Interviewer: What surface of the target does the binder cover?

Designer: A mostly helical patch, with aromatic and acidic side chains, on DprA-like DNA processing chain A from Actinomycetes. All structures and effects here come from computation, not experiment.

Interviewer: The target is: MPNPIPAEAASPYRILVTGSRSWTDWVTVWTALEDAIEQAHAQGYARYVVVHGGAKGADELAAKFCEDQAGWYSDYGNQTLTEECHPADWGAPCRPTCRHGYKIRADRTQYCPTAGVYRNQAMVDLGADLCLAFQVGNSKGTADCIRRAEKAGIPVRRYQPLRAALPERTDHA

The starting nanobody, numbered sequentially, is: DVQLQESGGGLVQAGGSLRLSCAASGSTDSIYSRGWWRQAPGKEREFVARIFVSGRTVLADSVKGRFTISIDSAENTLALQMNRLKPEDTAVYYCFADRGVDYWGQGTQVTVSS

The predicted pose of the binder on its target:
Amino acid sequence: MPNPIPAEAASPYRILVTGSRSWTDWVTVWTALEDAIEQAHAQGYARYVVVHGGAKGADELAAKFCEDQAGWYSDYGNQTLTEECHPADWGAPCRPTCRHGYKIRADRTQYCPTAGVYRNQAMVDLGADLCLAFQVGNSKGTADCIRRAEKAGIPVRRYQPLRAALPERTDHA
Amino acid sequence: DVQLQESGGGLVQAGGSLRLSCAASGSTDSIYSRGWWRQAPGKEREFVARIFVSGRTVLADSVKGRFTISIDSAENTLALQMNRLKPEDTAVYYCFADRGVDYWGQGTQVTVSS
């Protein structure tokens, strides 16, 4: 065979993670990621990027997966697992199109509640092959990211925690 | 806060079989994966086998077709069935559990005589 693997096989498989800040069921997050990577591997991928917003909860658990498990892929699988973090700029001034004012956290710092929406759209615009969604209750940030991923044609897999989580705090997740 | 205890090691002739067990106690209700590593004298620790909470397994190339990893859920016990043993399988075998932080057993000696 004279030619290298086709370009799509050499490109990383991108997994977008979105989820509630109150999500604590790390086993479900890690299992969902492992299942997605195994499926991508079966399709010919060897490089995987976990894309997330750097929030507490599901995002943090996905980041920990990458930190703890990347060595298994590189050392024993001839594969590469990396993380791509996109935190929201909550401290940035509200943009002119923002229809709300700033809000105040319990620690009295100010934030723009739309910053999460801007971050979600930016992540979706970078593209993903799959979105894994870990939503607790009516998490607005997670629901927003799901809608943007679906509009962009990104397949979305939704998960429920193995046991009930406490209701999410409503400050911007 | 997970305790792991290996058993089943010993001396066996080449071509023989052994079954290692690893009993887990303590906070075992969120273990993502379990498995076995081994270390021969003068060599680096070598991965042997891993089983995920989903039931999927991964084995090192050197043991595929000869070793099988399983969990006995009734006893919360990890097992490694080792068949067609070779002298190069001689090592201390360590059980591990991944609960977000790795836990390790004390090891059990397996010696395969030629």

The first mutant is Y32S, in the binder's CDR1. Gain, loss or no change?

Designer: The start has no reliable pose, so Tyr32 has no known partners. A loss is predicted, and the serine version doesn't settle either.

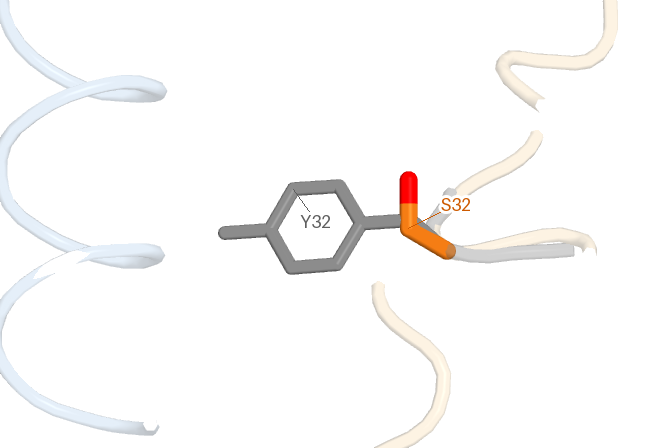
Y32S with the old binder overlaid on the new pose, old side chain gray and new orange; target residues, blue elsewhere, are too distant to draw. The close-ups each come from a single predicted structure, whose polar contacts are dashed; the discussion ignores those that don't recur across predictions.

Interviewer: Might Y32A be expected to bind more poorly?

Designer: Yes, poorer binding is expected, again without a pose to explain it.

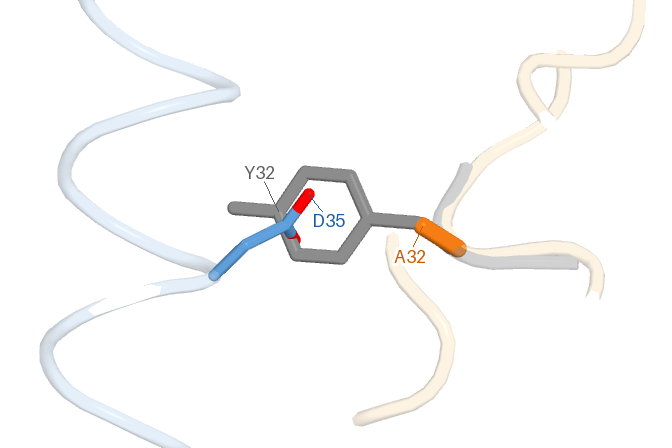
Y32A near target Asp35, old binder overlaid on the new pose.

Interviewer: Could Y32R+R56K, which adds a CDR2 swap, boost binding?

Designer: No, it is predicted to reduce binding. Neither version docks convincingly, so the start remains the incumbent, our best so far.

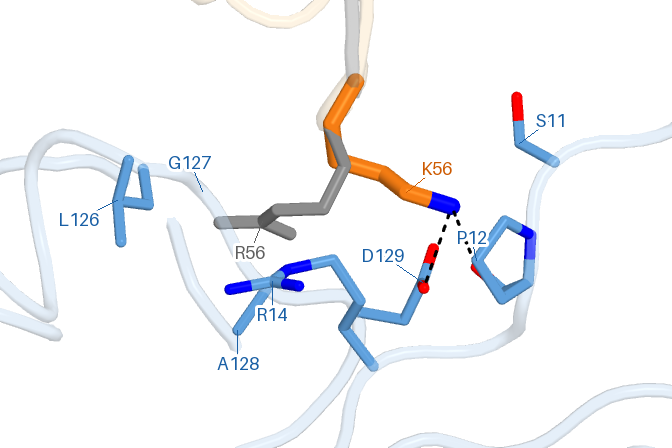
R56K near target Arg14 and Asp129, old binder overlaid on the new pose.

Interviewer: Is Y32F a gain-of-affinity swap?

Designer: Yes, predicted affinity improves greatly, making this the incumbent. A clear pose emerges, with Phe32 against the target's Trp26, Trp30, Glu34 and Phe65. This largely aromatic pocket seems to suit a big nonpolar ring. Tyrosine's hydroxyl may be costly to bury, serine and alanine would leave a gap, and arginine brings a charge.

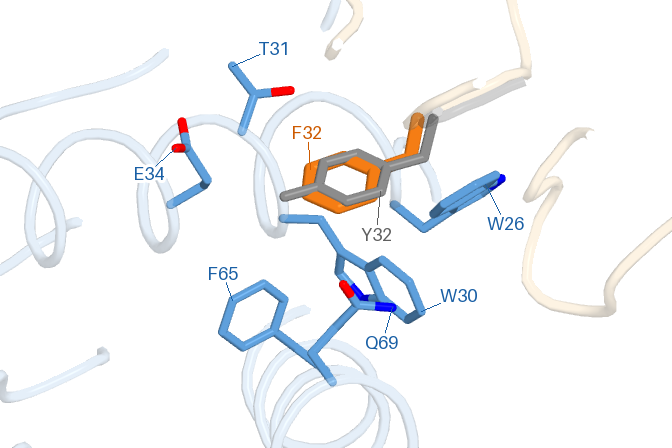
Y32F with target Trp26, Trp30, Glu34 and Phe65.

Interviewer: In CDR3, what do R99F+D102L replace, and is it a gain or a loss?

Designer: Arg99 grazes the target's Trp26, and Asp102 has no steady partner. The prediction is a large loss. The pose becomes uncertain, which such sparse contacts don't explain.

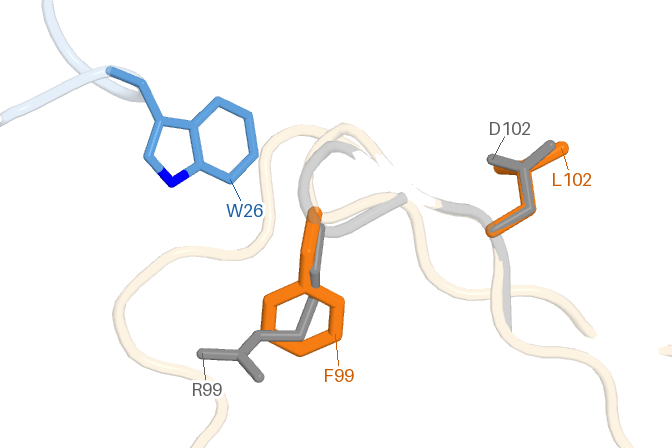
D102L and R99F with target Trp26, overlaid on the earlier pose.

Interviewer: Might I31G+F52L+V53I bind more poorly?

Designer: Ile31 makes no lasting contact, while Phe52 rests on the target's Glu34 and Val53 on its Thr31. Yes, much poorer binding is expected, with no dependable pose. Reshaping CDR2 may spoil its fit against the helix, or glycine may loosen CDR1.

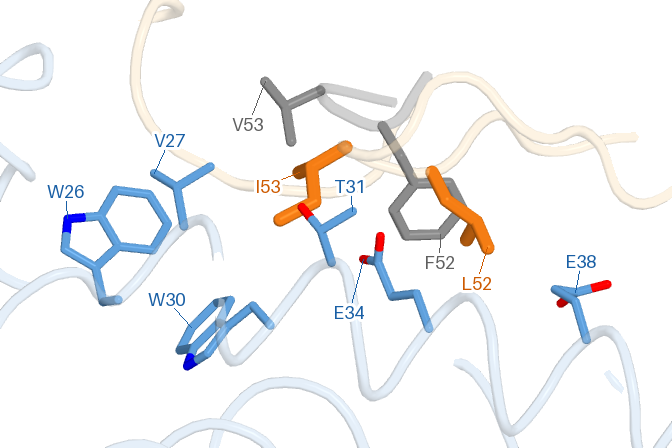
V53I and F52L with target residues including Thr31 and Glu34.

Interviewer: Could F32Y+R99A+D102L strengthen binding?

Designer: Phe32 fills the aromatic pocket, Arg99 brushes the target's Trp26, and Asp102 has no regular contact. No, predicted binding falls sharply and the pose dissolves. The restored hydroxyl is a suspect, though it doesn't come alone.

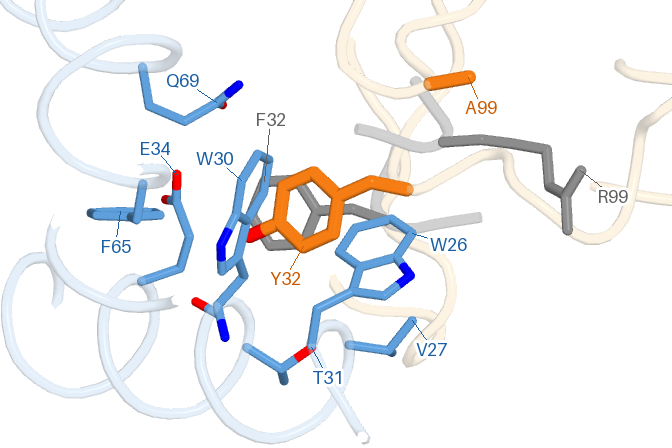
F32Y and R99A with target Trp26, Trp30 and Phe65.

Interviewer: Does F52N+S54R raise affinity?

Designer: Phe52 lies on the target's Glu34, and Ser54 skims Thr31 and Glu34. No, modelled affinity drops steeply, with no clear docking. Arginine might seem suited to this acidic stretch, but its bulk or the missing ring may outweigh any attraction.

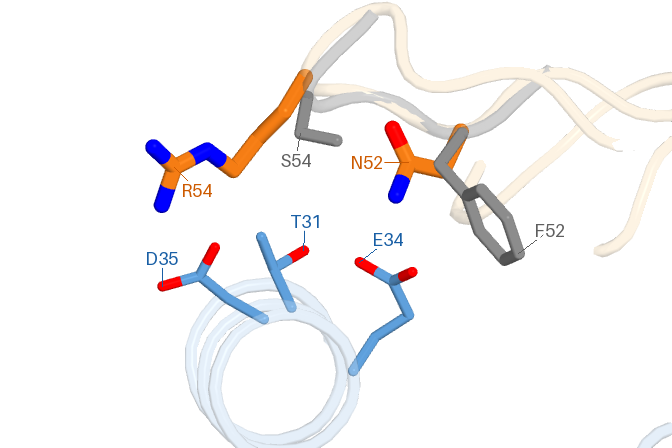
S54R and F52N with target Thr31, Glu34 and Asp35, overlaid on the earlier pose.

Interviewer: And R99F alone: gain, loss or no change?

Designer: Arg99 has just that light touch on the target's Trp26. A large loss is predicted, and the pose goes too. Perhaps its positive charge helps near an acidic surface, but the contacts don't show that.

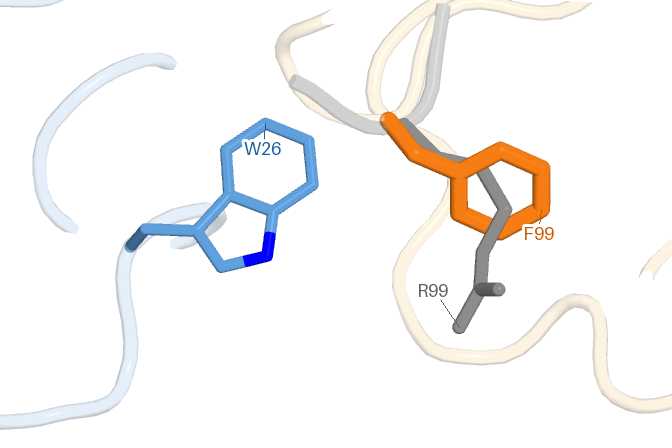
R99F with target Trp26, overlaid on the earlier pose.

Interviewer: Would you expect R50L+R56Y to bind more poorly?

Designer: Arg50 hydrogen-bonds to the target's Gln69 and leans on Trp72. Arg56 forms salt bridges with Glu34, Asp35 and Glu38. Yes, far poorer binding is expected. No firm pose remains, plausibly because neutral replacements cannot pair with that acidic cluster as arginine does.

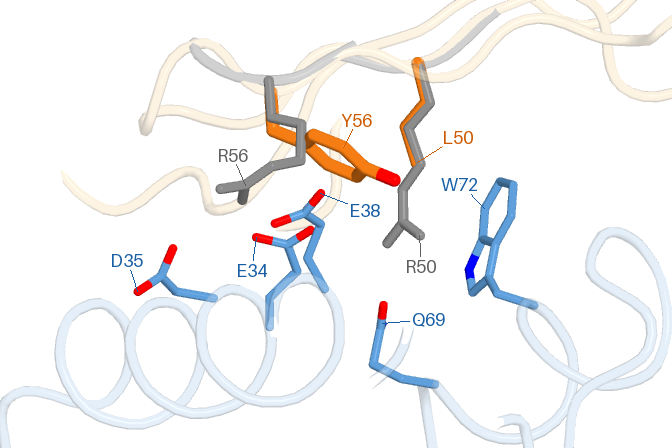
R56Y and R50L with target Glu34, Asp35, Glu38, Gln69 and Trp72, overlaid on the earlier pose.

Interviewer: Could R50S by itself boost binding?

Designer: It replaces the arginine that reaches the target's Gln69 and Trp72. No, it is predicted to cut binding severely. The binder shifts to another pose, where Ser50 touches the target's Ala152 and hydrogen-bonds to its backbone. Arginine's length and polar tip apparently help anchor the incumbent's pose.

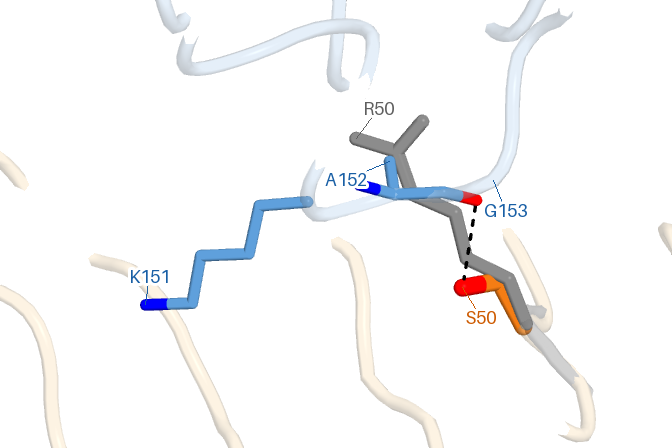
R50S with target Lys151, Ala152 and Gly153, old binder overlaid on the new pose.

Interviewer: Is S30R+F96I a gain in affinity?

Designer: Ser30 only just reaches the target's Trp26 and Val27, and Phe96 has no steady contact. Yes, computed affinity improves, and this becomes the incumbent. Arg30 now lies against Trp26, and Ile96 against Trp72. The binder's Arg50 gains a hydrogen bond to the target's Tyr76, while framework Trp37 trades Tyr76 for Asp75, which framework Phe47 also meets. Fuller coverage of the two target tryptophans may help, but neither swap can be credited separately.

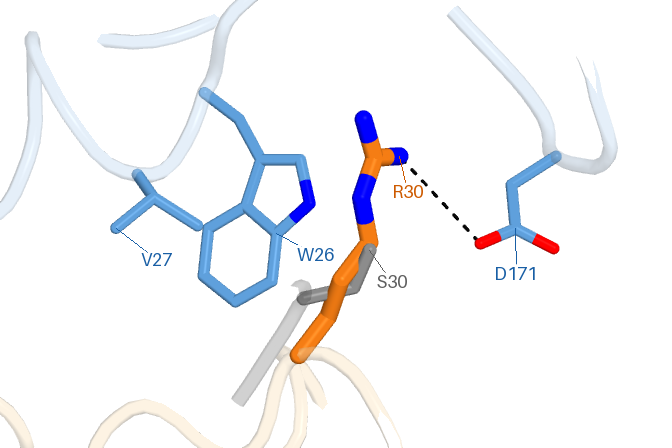
S30R with target Trp26, Val27 and Asp171.

Interviewer: Gain, loss or no change from R99F+V101R+D102L?

Designer: Arg99 grazes the target's Trp26 and Val101 its Asp68. Asp102 now touches Trp72 and hydrogen-bonds to it. A large loss is predicted, with no trustworthy pose. Leucine cannot make that hydrogen bond, which may contribute.

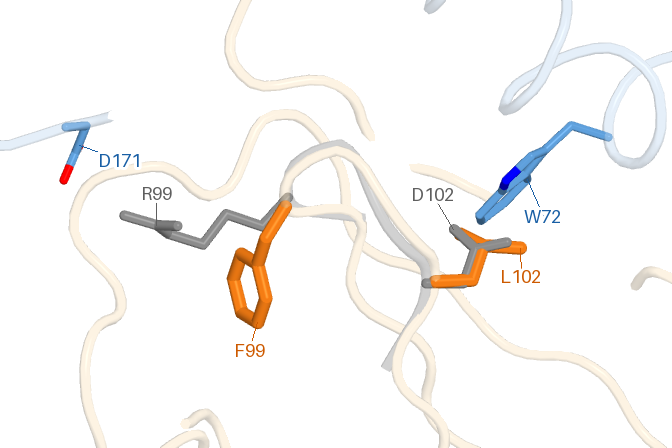
D102L and R99F with target Trp72 and Asp171, overlaid on the earlier pose.

Interviewer: Might D98N+R99F+V101R bind more poorly?

Designer: Asp98 hydrogen-bonds to the target's Gln69, and the other two make those same glancing contacts. No, it is expected to bind better, and it takes over as incumbent. Asn98 hydrogen-bonds to the target's Asp68, while Phe99 and Arg101 still make only light contact. The binder's Trp37 returns to Tyr76 with a hydrogen bond, and Val53 rests on Thr31. The Asp75 contacts and Arg50's bond to Tyr76 disappear.

Turning an acid into an amide may ease repulsion from Asp68, and Arg101 may replace the charge lost at 99. Neither idea is tested alone, but R99F evidently depends on its company.

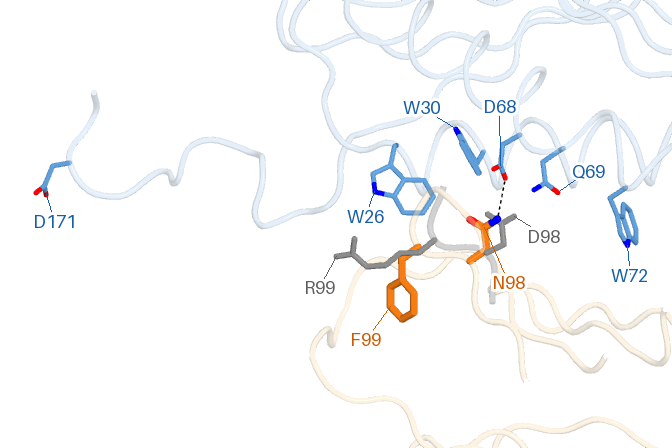
D98N and R99F with target Trp26, Asp68, Gln69 and Trp72.

Interviewer: Could N98V boost binding?

Designer: Asn98 supplies the hydrogen bond to the target's Asp68. No, binding is predicted to weaken greatly. Val98 merely brushes Trp26 and Trp30, and the binder's Phe32 loses contact with Phe65 and Gln69. Aspartate and asparagine both hydrogen-bond from this position, so a polar group probably helps seat the nearby ring.

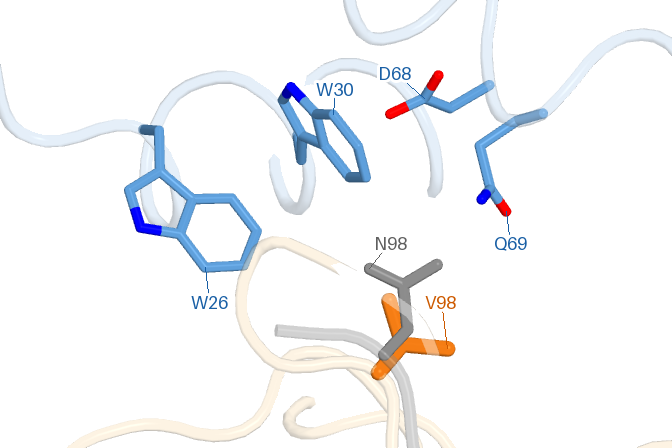
N98V with target Trp26, Trp30, Asp68 and Gln69.

Interviewer: Does F32Y+S54T+G100N improve affinity?

Designer: Phe32 sits among the target's Trp26, Trp30, Glu34, Phe65 and Gln69. Ser54 skims Glu34 and Asp35, and Gly100 skims Trp26, Trp30 and Asp68. No, predicted affinity is much lower and the pose is lost. That fits tyrosine being unwelcome in the pocket, though either other swap could add crowding.

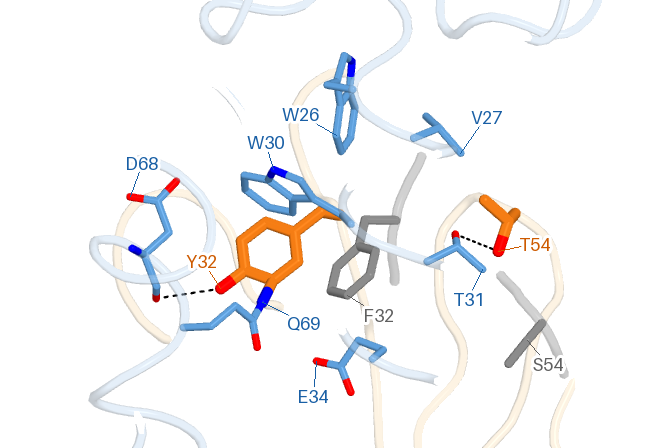
F32Y and S54T with target Trp26, Trp30, Thr31 and Glu34.

Interviewer: What about R50Y+F52L+F99W: gain, loss or no change?

Designer: Arg50 holds the target's Gln69 and Trp72, Phe52 spans Glu34 and Trp72, and Phe99 lightly touches Trp26. A large loss is predicted, without a convincing pose. Disturbing two of Trp72's partners at once is a plausible cause.

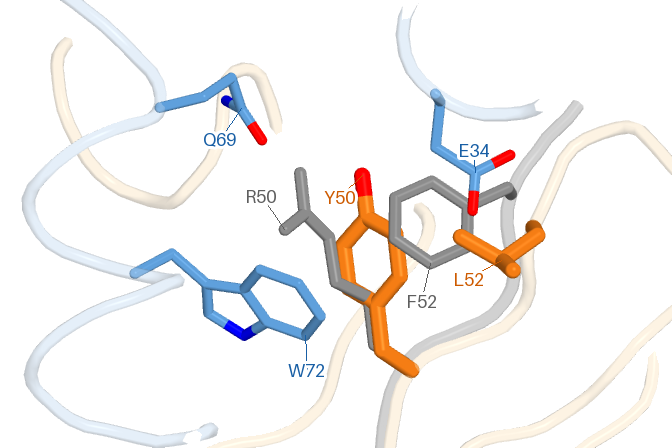
R50Y and F52L with target Glu34, Gln69 and Trp72, overlaid on the earlier pose.

Interviewer: Which design comes out best?

Designer: The one carrying S30R+Y32F+F96I+D98N+R99F+V101R. It has a confidently modelled interface and is predicted to bind far better than the start: DVQLQESGGGLVQAGGSLRLSCAASGSTDRIFSRGWWRQAPGKEREFVARIFVSGRTVLADSVKGRFTISIDSAENTLALQMNRLKPEDTAVYYCIANFGRDYWGQGTQVTVSS

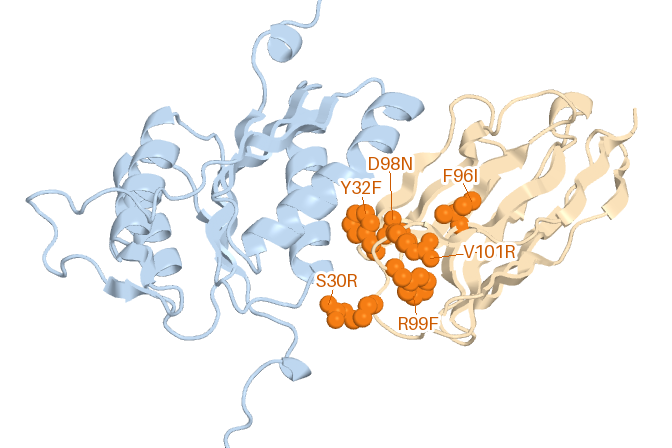
The final complex, target pale blue and binder pale orange, with side chains that differ from the start as orange spheres.

Interviewer: So what does this target want from a binder?

Designer: The predictions favor phenylalanine at binder position 32, in the pocket formed by the target's Trp26, Trp30 and Phe65. They favor Arg50 reaching Gln69 and Trp72, and a hydrogen-bonding side chain at 98, where asparagine meets Asp68.

With less direct evidence, they favor positive charge facing the target's acids: Arg56 against Glu34 and Asp35, and Arg30, which in the final model pairs with Asp25 and rests on Val27. The binder's Trp37, Phe47, Phe52 and Val58 give hydrophobic cover to the target's Trp72 and Tyr76, while Val53 covers Thr31.

They disfavor tyrosine or small residues at 32, serine at 50, valine at 98, and R99F on its own. Every mutant replacing Phe52 or Asp102 also fares badly, though always alongside other swaps. So although the binder's Asp102 sits near a like charge in the target's Asp68, nothing here supports leucine as the remedy.